# Mutating an antibody Fv against a YlzJ-like protein

Our target was a YlzJ-like protein from Bacillota, possibly just one domain of it.

Target sequence: MPEVQYYAITKYNTTRNNPFSVVRLKEGVFEEYENGAWVQTAQYDPILIGEFVDYESINQAEALEIIKKRKNRNVQ

Starting Fv: VH: QVQLVQSGAEVKKPGASVKVSCKASGYTFDWPFIHWVRQAPGQGLEWMGETVLDVPYITYNEKFKGKATMTRDTSTSTAYMELSSLRSEDTAVYYCTISRDDLGFDRYWGQGTLVTVSS VL: DIVMTQTPLSLSVTPGQPASISCRSSQSLLYINGINLLEWYLQKPGQSPKLLIYKASNRASGVPDRFSGSGSGTGFTLKISRVEAEDVGVYYCFQALQDPYTFGGGTKLEIK

Computed backbone of the complex, before any changes:
Amino acid sequence: MPEVQYYAITKYNTTRNNPFSVVRLKEGVFEEYENGAWVQTAQYDPILIGEFVDYESINQAEALEIIKKRKNRNVQ
Amino acid sequence: QVQLVQSGAEVKKPGASVKVSCKASGYTFDWPFIHWVRQAPGQGLEWMGETVLDVPYITYNEKFKGKATMTRDTSTSTAYMELSSLRSEDTAVYYCTISRDDLGFDRYWGQGTLVTVSS
Amino acid sequence: DIVMTQTPLSLSVTPGQPASISCRSSQSLLYINGINLLEWYLQKPGQSPKLLIYKASNRASGVPDRFSGSGSGTGFTLKISRVEAEDVGVYYCFQALQDPYTFGGGTKLEIK
């Protein structure tokens, strides 16, 4: 069973494969992938109570693929 | 103590295959990034590809596609690289590395595995 | 592919004197927030390479403070403030920004 849950944030008309951001829930704490690092945030806590729905659940491999694609785009 | 232990030296004939192992221990990384790097005798370092031990993710340097096949066994924290259709030009020391992230933090190297291809 | 060019190819230094090694990339290594994905390695004779510097200027754990990295974009420098006998080997720069990741050609450091 995965101990860490991953989410593609799809707000502002972004999509699962090109999301606004990638977020994970690890040990009860949300972290957002920003500027090459995981940064703790409370911004997405509403996911847990159904008050934020602009996301899709992704697995660990999908999260890494999105992060790598975004890294490559940022060099151009 | 993070440690990478690679399999022993190999001597092969042209046309054979070899599988090099890289067992990792002592890390606490979420995403253990593993690279494979080649160094031909008297030459510099050349990146071959990347995998992550606990994530099904693999990227090859295009130069080595078809030559190298990278796999992993997460239950033993072991990465593998198989080289096929060996030629004398494949004679090199093959290194594995491990790091905490893809930005270079906490990177450690295995001791290297010499693969010698001779007739 | 990003080409990494190191200069000089070799240098011979009297112990206690400073040394400087340059690395130039064919494309900017600047990622985000001022982060340059450039690493420096030392390969001592008969050993595996060892990480000295990551993100252009951060010393890896256990690396003496006589080693420092600087630079941004396409030009980077590794400096050793006082060379010691144990610093002999080949130094490599490495870009970790764009697949395929690439090393410089190496700079051999010797003691006079």

The site comprised a helical stretch from Gln60 to Val75, neighboring strands bearing Tyr6, Arg24, Lys26 and Tyr33, and a loop containing Asn35 and Gly36. I'll mark binder residues HC or LC, for heavy or light chain, numbered sequentially along each; unmarked residues are the target's.

Every structure and binding change here was computed, and none was confirmed by measurement. Each mutant was compared with the template, the best design so far, beginning with the starting Fv.

## HC Asp102Glu + HC Arg107Ile

When HC Asp102Glu + HC Arg107Ile was introduced, predicted binding was essentially unchanged, so the template stayed. In CDR-H3, the longer glutamate gained a hydrogen bond to Tyr33 and more packing, but gave up aspartate's salt bridge with Lys68, perhaps an even trade. HC position 107 made no steady contact either way.

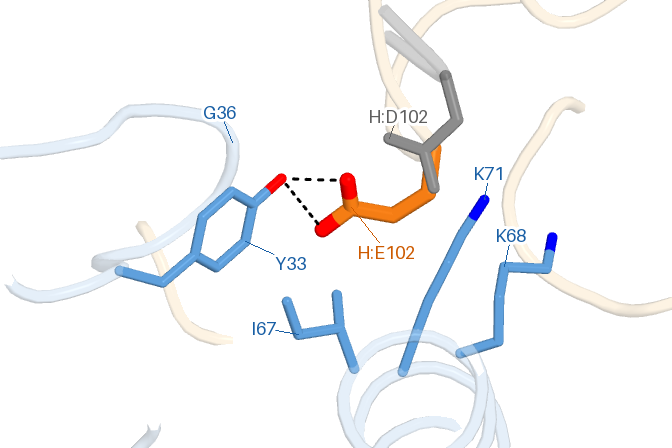
HC Asp102Glu near Tyr33, Ile67, Lys68 and Lys71, with the old side chain gray, the new one orange and target residues blue. The close-ups each come from a single predicted structure, whose polar contacts are dashed; only those that persist from model to model count as bonds in the text.

## HC Asp54Asn + HC Asp101Thr

In predicted binding, HC Asp54Asn + HC Asp101Thr made the binder superior and gave us a new template. HC position 54 still only grazed Gln60, but HC Thr101 settled against Gly36, where aspartate had made no lasting contact. Nearby, HC Asp102 gained a hydrogen bond to Tyr33. A small neutral residue may suit this loop, though either mutation could have contributed.

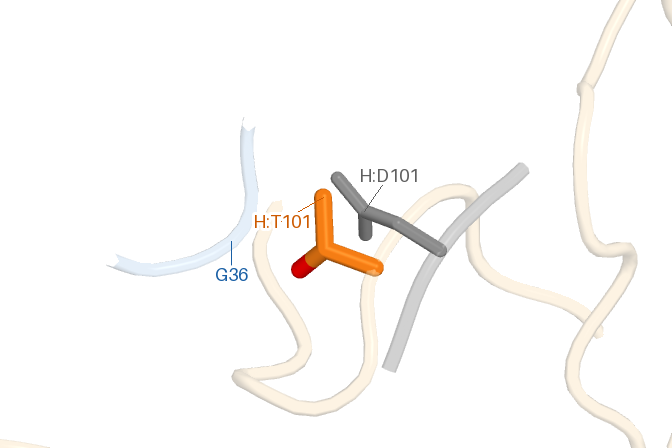
HC Asp101Thr beside Gly36.

## LC Tyr31Thr + LC Tyr101Gln

The binder bearing LC Tyr31Thr + LC Tyr101Gln was predicted to underperform the template. LC Tyr31 had rested on Lys71 and Asn74, and LC Tyr101 had hydrogen-bonded to Lys71. Both smaller replacements only brushed the target, probably lacking the reach of the rings.

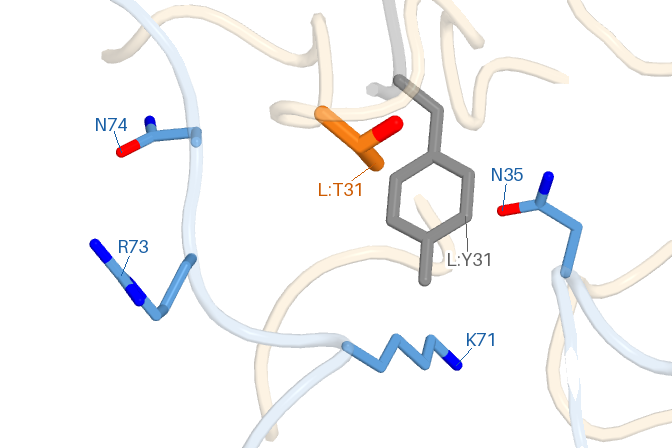
LC Tyr31Thr with Asn35, Lys71, Arg73 and Asn74.

## HC Asp102Glu + LC Ile32Thr

With HC Asp102Glu + LC Ile32Thr, computed binding improved, and both were carried forward. Glutamate kept aspartate's hydrogen bonds and added packing on Tyr33 and Ile67. In CDR-L1, threonine stayed against Asn74 while hydrogen-bonding to Asn35, which isoleucine's side chain cannot do. Remember that the glutamate had appeared in a neutral pair earlier, so we couldn't credit it alone.

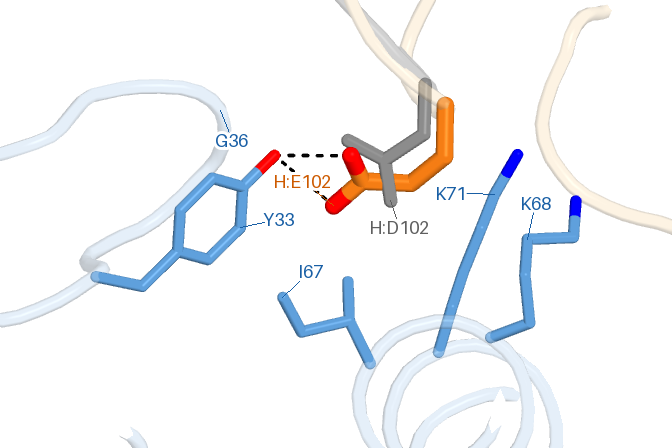
HC Asp102Glu among Tyr33, Ile67, Lys68 and Lys71.

## HC Val55Tyr + HC Glu102Leu

HC Val55Tyr + HC Glu102Leu left the binder far inferior in predicted binding, with no reliable docking arrangement. Leucine lacks the carboxylate available to Tyr33, and tyrosine may have crowded the spot where valine met Gln60 and Ala61.

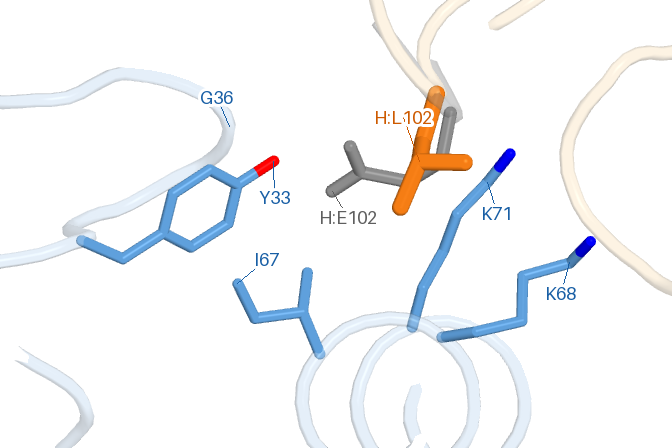
HC Glu102Leu with Tyr33, Ile67, Lys68 and Lys71.

## HC Phe105Tyr + LC Tyr31Phe + LC Tyr101Trp

The mutant bearing HC Phe105Tyr + LC Tyr31Phe + LC Tyr101Trp was expected to underperform the template. LC Phe31 preserved the packing on Lys71 and Asn74, and HC position 105 lost only a glancing contact with Asn35. The likelier cost was LC Trp101, which lost tyrosine's hydrogen bonds to Lys68 and Lys71.

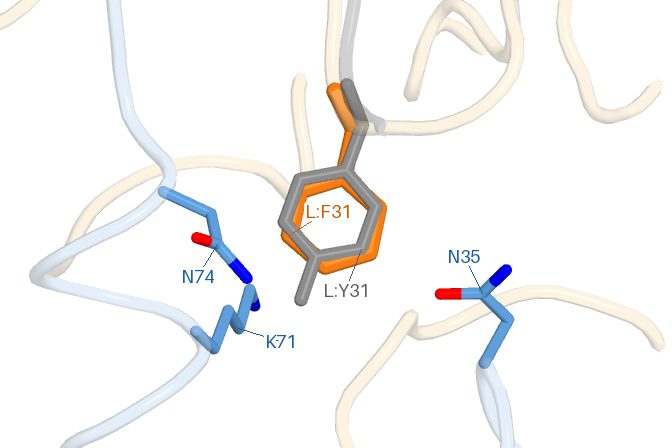
LC Tyr31Phe with Asn35, Lys71 and Asn74.

## HC Asp30Trp + HC Val55Leu

When HC Asp30Trp + HC Val55Leu went in, modelled binding weakened. In CDR-H1, tryptophan lay against Val4, Arg24 and Lys26 and hydrogen-bonded to Tyr6, while leucine added Leu64 to valine's contacts. But aspartate's salt bridge to Arg24 and backbone bond to Gln60 were gone. This basic patch may value charge over bulk.

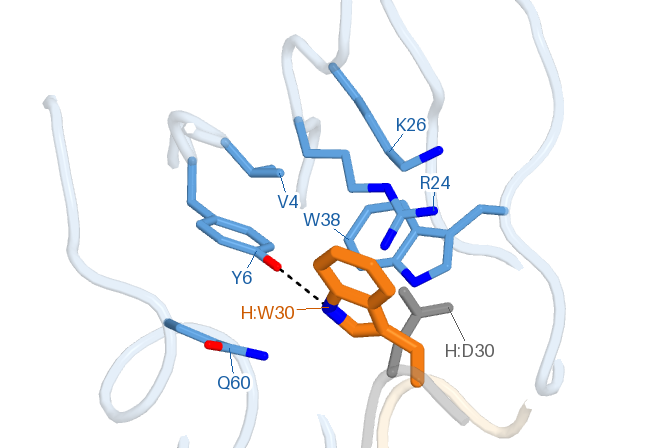
HC Asp30Trp with Val4, Tyr6, Arg24 and Lys26.

## HC Val52Tyr + HC Phe105Thr

HC Val52Tyr + HC Phe105Thr made the binder far inferior by prediction, and no dependable pose emerged. In CDR-H2, HC Val52 had sat on Leu64, possibly leaving no room for a ring. HC Phe105 had hardly met the target, though it may have supported its own loop.

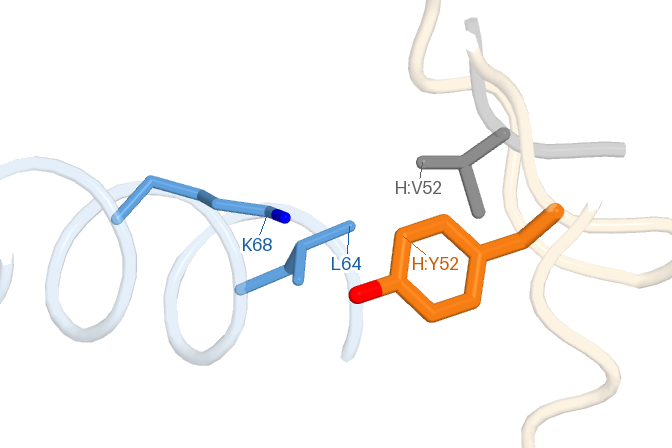
HC Val52Tyr with Leu64 and Lys68.

## HC Phe105Trp + LC Leu97Val + LC Tyr101Arg

The binder bearing HC Phe105Trp + LC Leu97Val + LC Tyr101Arg was predicted to fall far short of the template and couldn't be placed with confidence. Arginine put a positive charge where tyrosine had bonded to Lys68 and Lys71, so repulsion was plausible. Shortening LC Leu97, which had contacted Val75, or enlarging HC Phe105 could also have mattered.

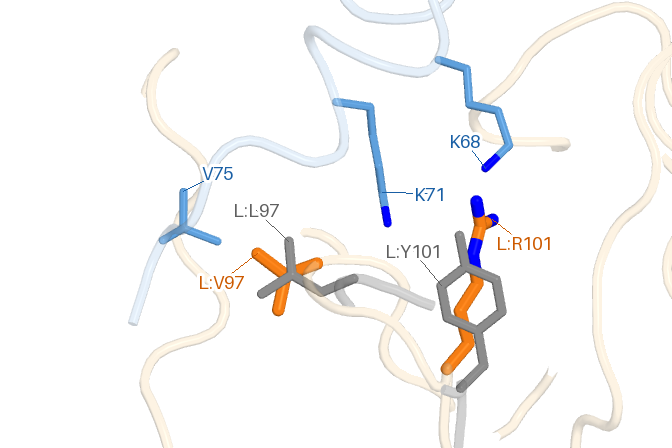
LC Tyr101Arg and LC Leu97Val with Lys68, Lys71 and Val75.

## HC Phe33Asp + HC Val55Thr

With HC Phe33Asp + HC Val55Thr, predicted binding weakened sharply and the pose became uncertain. Phenylalanine had covered Leu64 and Lys68, and valine Gln60 and Ala61. Both replacements brought polarity to a largely nonpolar patch, where shedding water would presumably be costly.

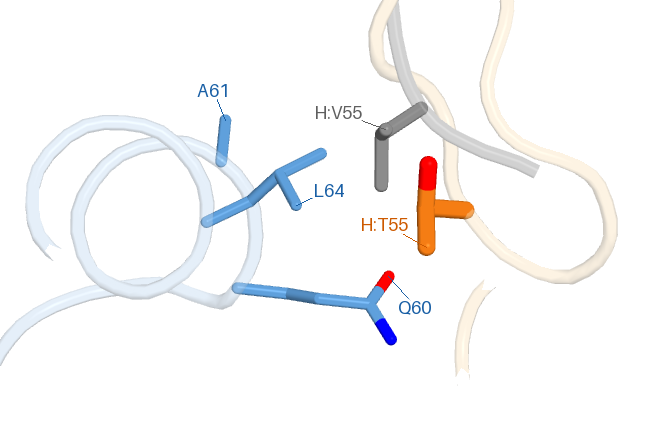
HC Val55Thr with Gln60, Ala61 and Leu64.

## HC Val52Leu + HC Pro56Lys

In computed binding, HC Val52Leu + HC Pro56Lys made the binder inferior to the template. Leucine still met Leu64, and lysine lost only proline's faint contact with Ala61. The contacts didn't explain this one; proline may have helped shape CDR-H2.

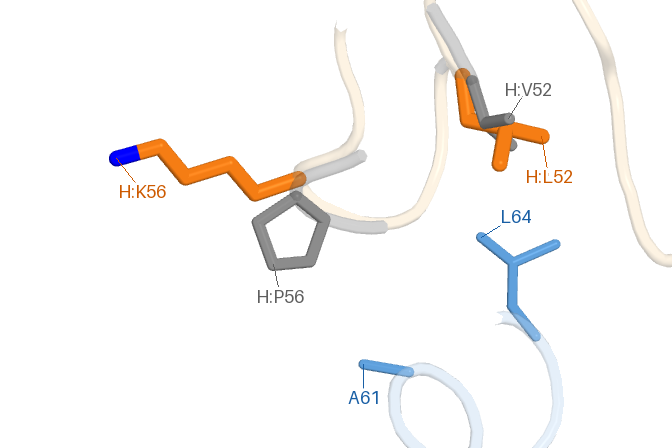
HC Val52Leu and HC Pro56Lys with Ala61 and Leu64.

## HC Asp30Lys + HC Trp31Tyr + HC Tyr57Glu

The mutant bearing HC Asp30Lys + HC Trp31Tyr + HC Tyr57Glu was predicted to underperform badly, with no trustworthy pose. Lysine reversed the charge facing Arg24. Tyrosine shrank a ring that had spanned Tyr33, Trp38 and the helix, and glutamate replaced a ring lying on Leu64 and Lys68. Any of these could have hurt.

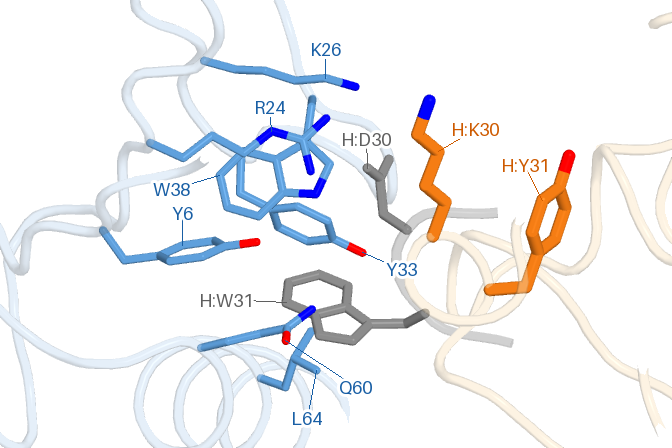
HC Trp31Tyr and HC Asp30Lys with Arg24, Lys26, Tyr33, Trp38 and Leu64.

## HC Asn54Ile + LC Tyr101Phe

When HC Asn54Ile + LC Tyr101Phe was introduced, predicted binding weakened. HC position 54 merely skimmed Gln60 before and after. Phenylalanine, however, lost the hydrogen bonds to Lys68 and Lys71, suggesting that this CDR-L3 tyrosine was valuable for its hydroxyl.

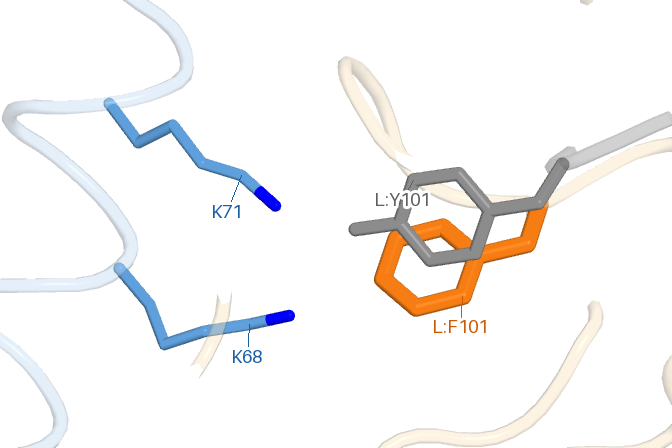
LC Tyr101Phe with Lys68 and Lys71.

## HC Tyr57Ile + HC Asp106Leu + LC Asn33Glu

HC Tyr57Ile + HC Asp106Leu + LC Asn33Glu made the binder superior in modelled binding, and this became the template. Isoleucine kept tyrosine's contact with Lys68 but released Leu64, which HC Pro32 picked up. The longer LC Glu33 turned a marginal contact with Asn35 into a hydrogen bond, while HC position 106 still had no steady partner.

Elsewhere, HC Asp30 regained a salt bridge to Lys26, HC Phe29 reached Val4, and HC Trp31 left Tyr33 and Trp38. We couldn't assign the gain to one mutation.

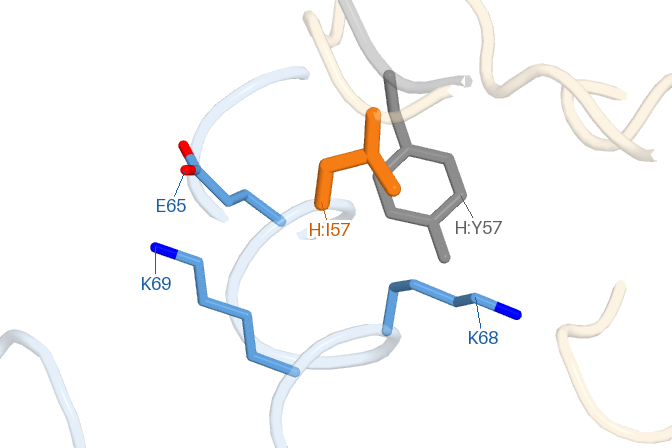
HC Tyr57Ile with Glu65, Lys68 and Lys69, the old binder laid onto the new pose.

## HC Phe33Val + LC Glu33Tyr + LC Ile35Leu

The binder bearing HC Phe33Val + LC Glu33Tyr + LC Ile35Leu was expected to do far worse than the template, and its pose shifted. Valine no longer reached Leu64. At Asn35, tyrosine replaced a hydrogen bond with packing alone, and leucine lost isoleucine's contact. The grip on both helix and loop seemed to loosen.

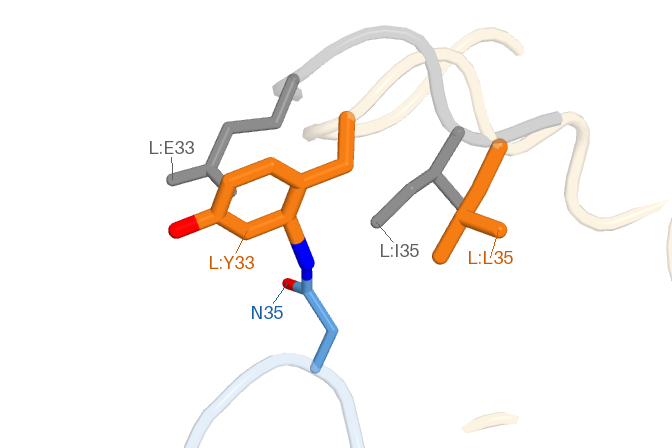
LC Glu33Tyr and LC Ile35Leu beside Asn35.

## HC Ile57Tyr + HC Thr101Asp + HC Glu102Asp

With HC Ile57Tyr + HC Thr101Asp + HC Glu102Asp, all reversions, predicted binding weakened greatly and the binder moved. Tyrosine traded Lys68 for Leu64 and Glu65. HC Asp101 lost threonine's hydrogen bond to Tyr33 and most of its contact with Gly36. The shorter HC Asp102 kept its hydrogen bonds but no longer packed on Tyr33 or Ile67. Together, the replaced residues apparently fitted better.

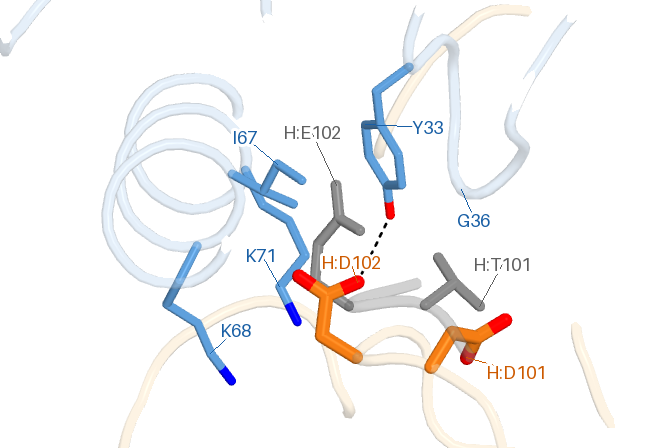
HC Glu102Asp and HC Thr101Asp with Tyr33, Gly36, Ile67 and Lys71.

## HC Arg100Ser + LC Tyr31Asn + LC Glu33Tyr

In predicted binding, HC Arg100Ser + LC Tyr31Asn + LC Glu33Tyr left the binder far inferior, again with a displaced pose. Serine lost only light contacts with Tyr33 and Gly36. LC Asn31 bonded to Asn35 but abandoned Lys71, Asn74 and Val75, while LC Tyr33 lost glutamate's bond to Asn35. The CDR-L1 losses seemed the likelier cause.

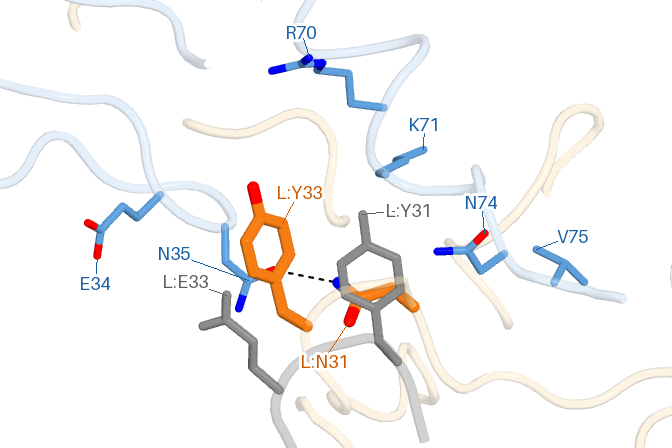
LC Tyr31Asn and LC Glu33Tyr with Asn35, Lys71, Asn74 and Val75.

## What this target wanted from a binder

The best design carried HC Asp54Asn + HC Tyr57Ile + HC Asp101Thr + HC Asp102Glu + HC Asp106Leu + LC Ile32Thr + LC Asn33Glu. It was predicted to bind far better than the starting Fv, with a confidently modelled interface.

Final Fv: VH: QVQLVQSGAEVKKPGASVKVSCKASGYTFDWPFIHWVRQAPGQGLEWMGETVLNVPIITYNEKFKGKATMTRDTSTSTAYMELSSLRSEDTAVYYCTISRTELGFLRYWGQGTLVTVSS VL: DIVMTQTPLSLSVTPGQPASISCRSSQSLLYTEGINLLEWYLQKPGQSPKLLIYKASNRASGVPDRFSGSGSGTGFTLKISRVEAEDVGVYYCFQALQDPYTFGGGTKLEIK

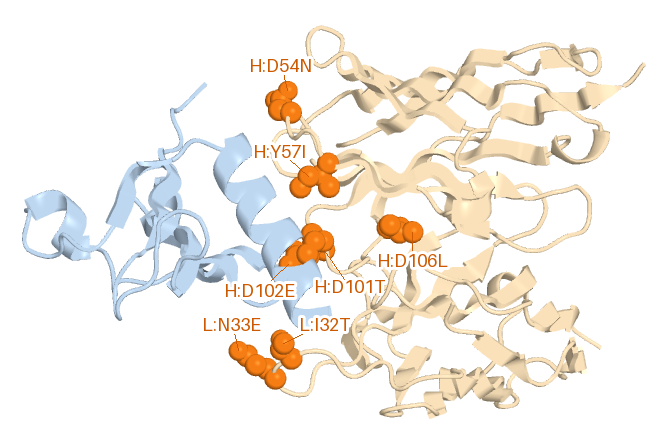
The final complex, with the target pale blue, the binder pale orange and side chains differing from the start as orange spheres.

So what should you take home? Mutations always came in groups, so single-position lessons remain inferences. The predictions favored nonpolar cover around Leu64, from HC Phe33 and the compact HC Val52 and HC Val55, with HC Ile57 on Lys68. They favored retaining acids opposite basic residues: HC Asp30 at Arg24 and Lys26, and the never-mutated HC Glu50 at Lys68.

Around Tyr33, they favored a small polar HC Thr101 and a longer HC Glu102. In the light chain, they favored a ring at LC 31 against Lys71 and Asn74, the hydroxyl of LC Tyr101 toward Lys68 and Lys71, and polar LC Thr32 and LC Glu33 near Asn74 and Asn35.

They argued against positive charges facing the basic residues, bulky or polar replacements beside Leu64, and trading hydrogen bonds or salt bridges for packing alone.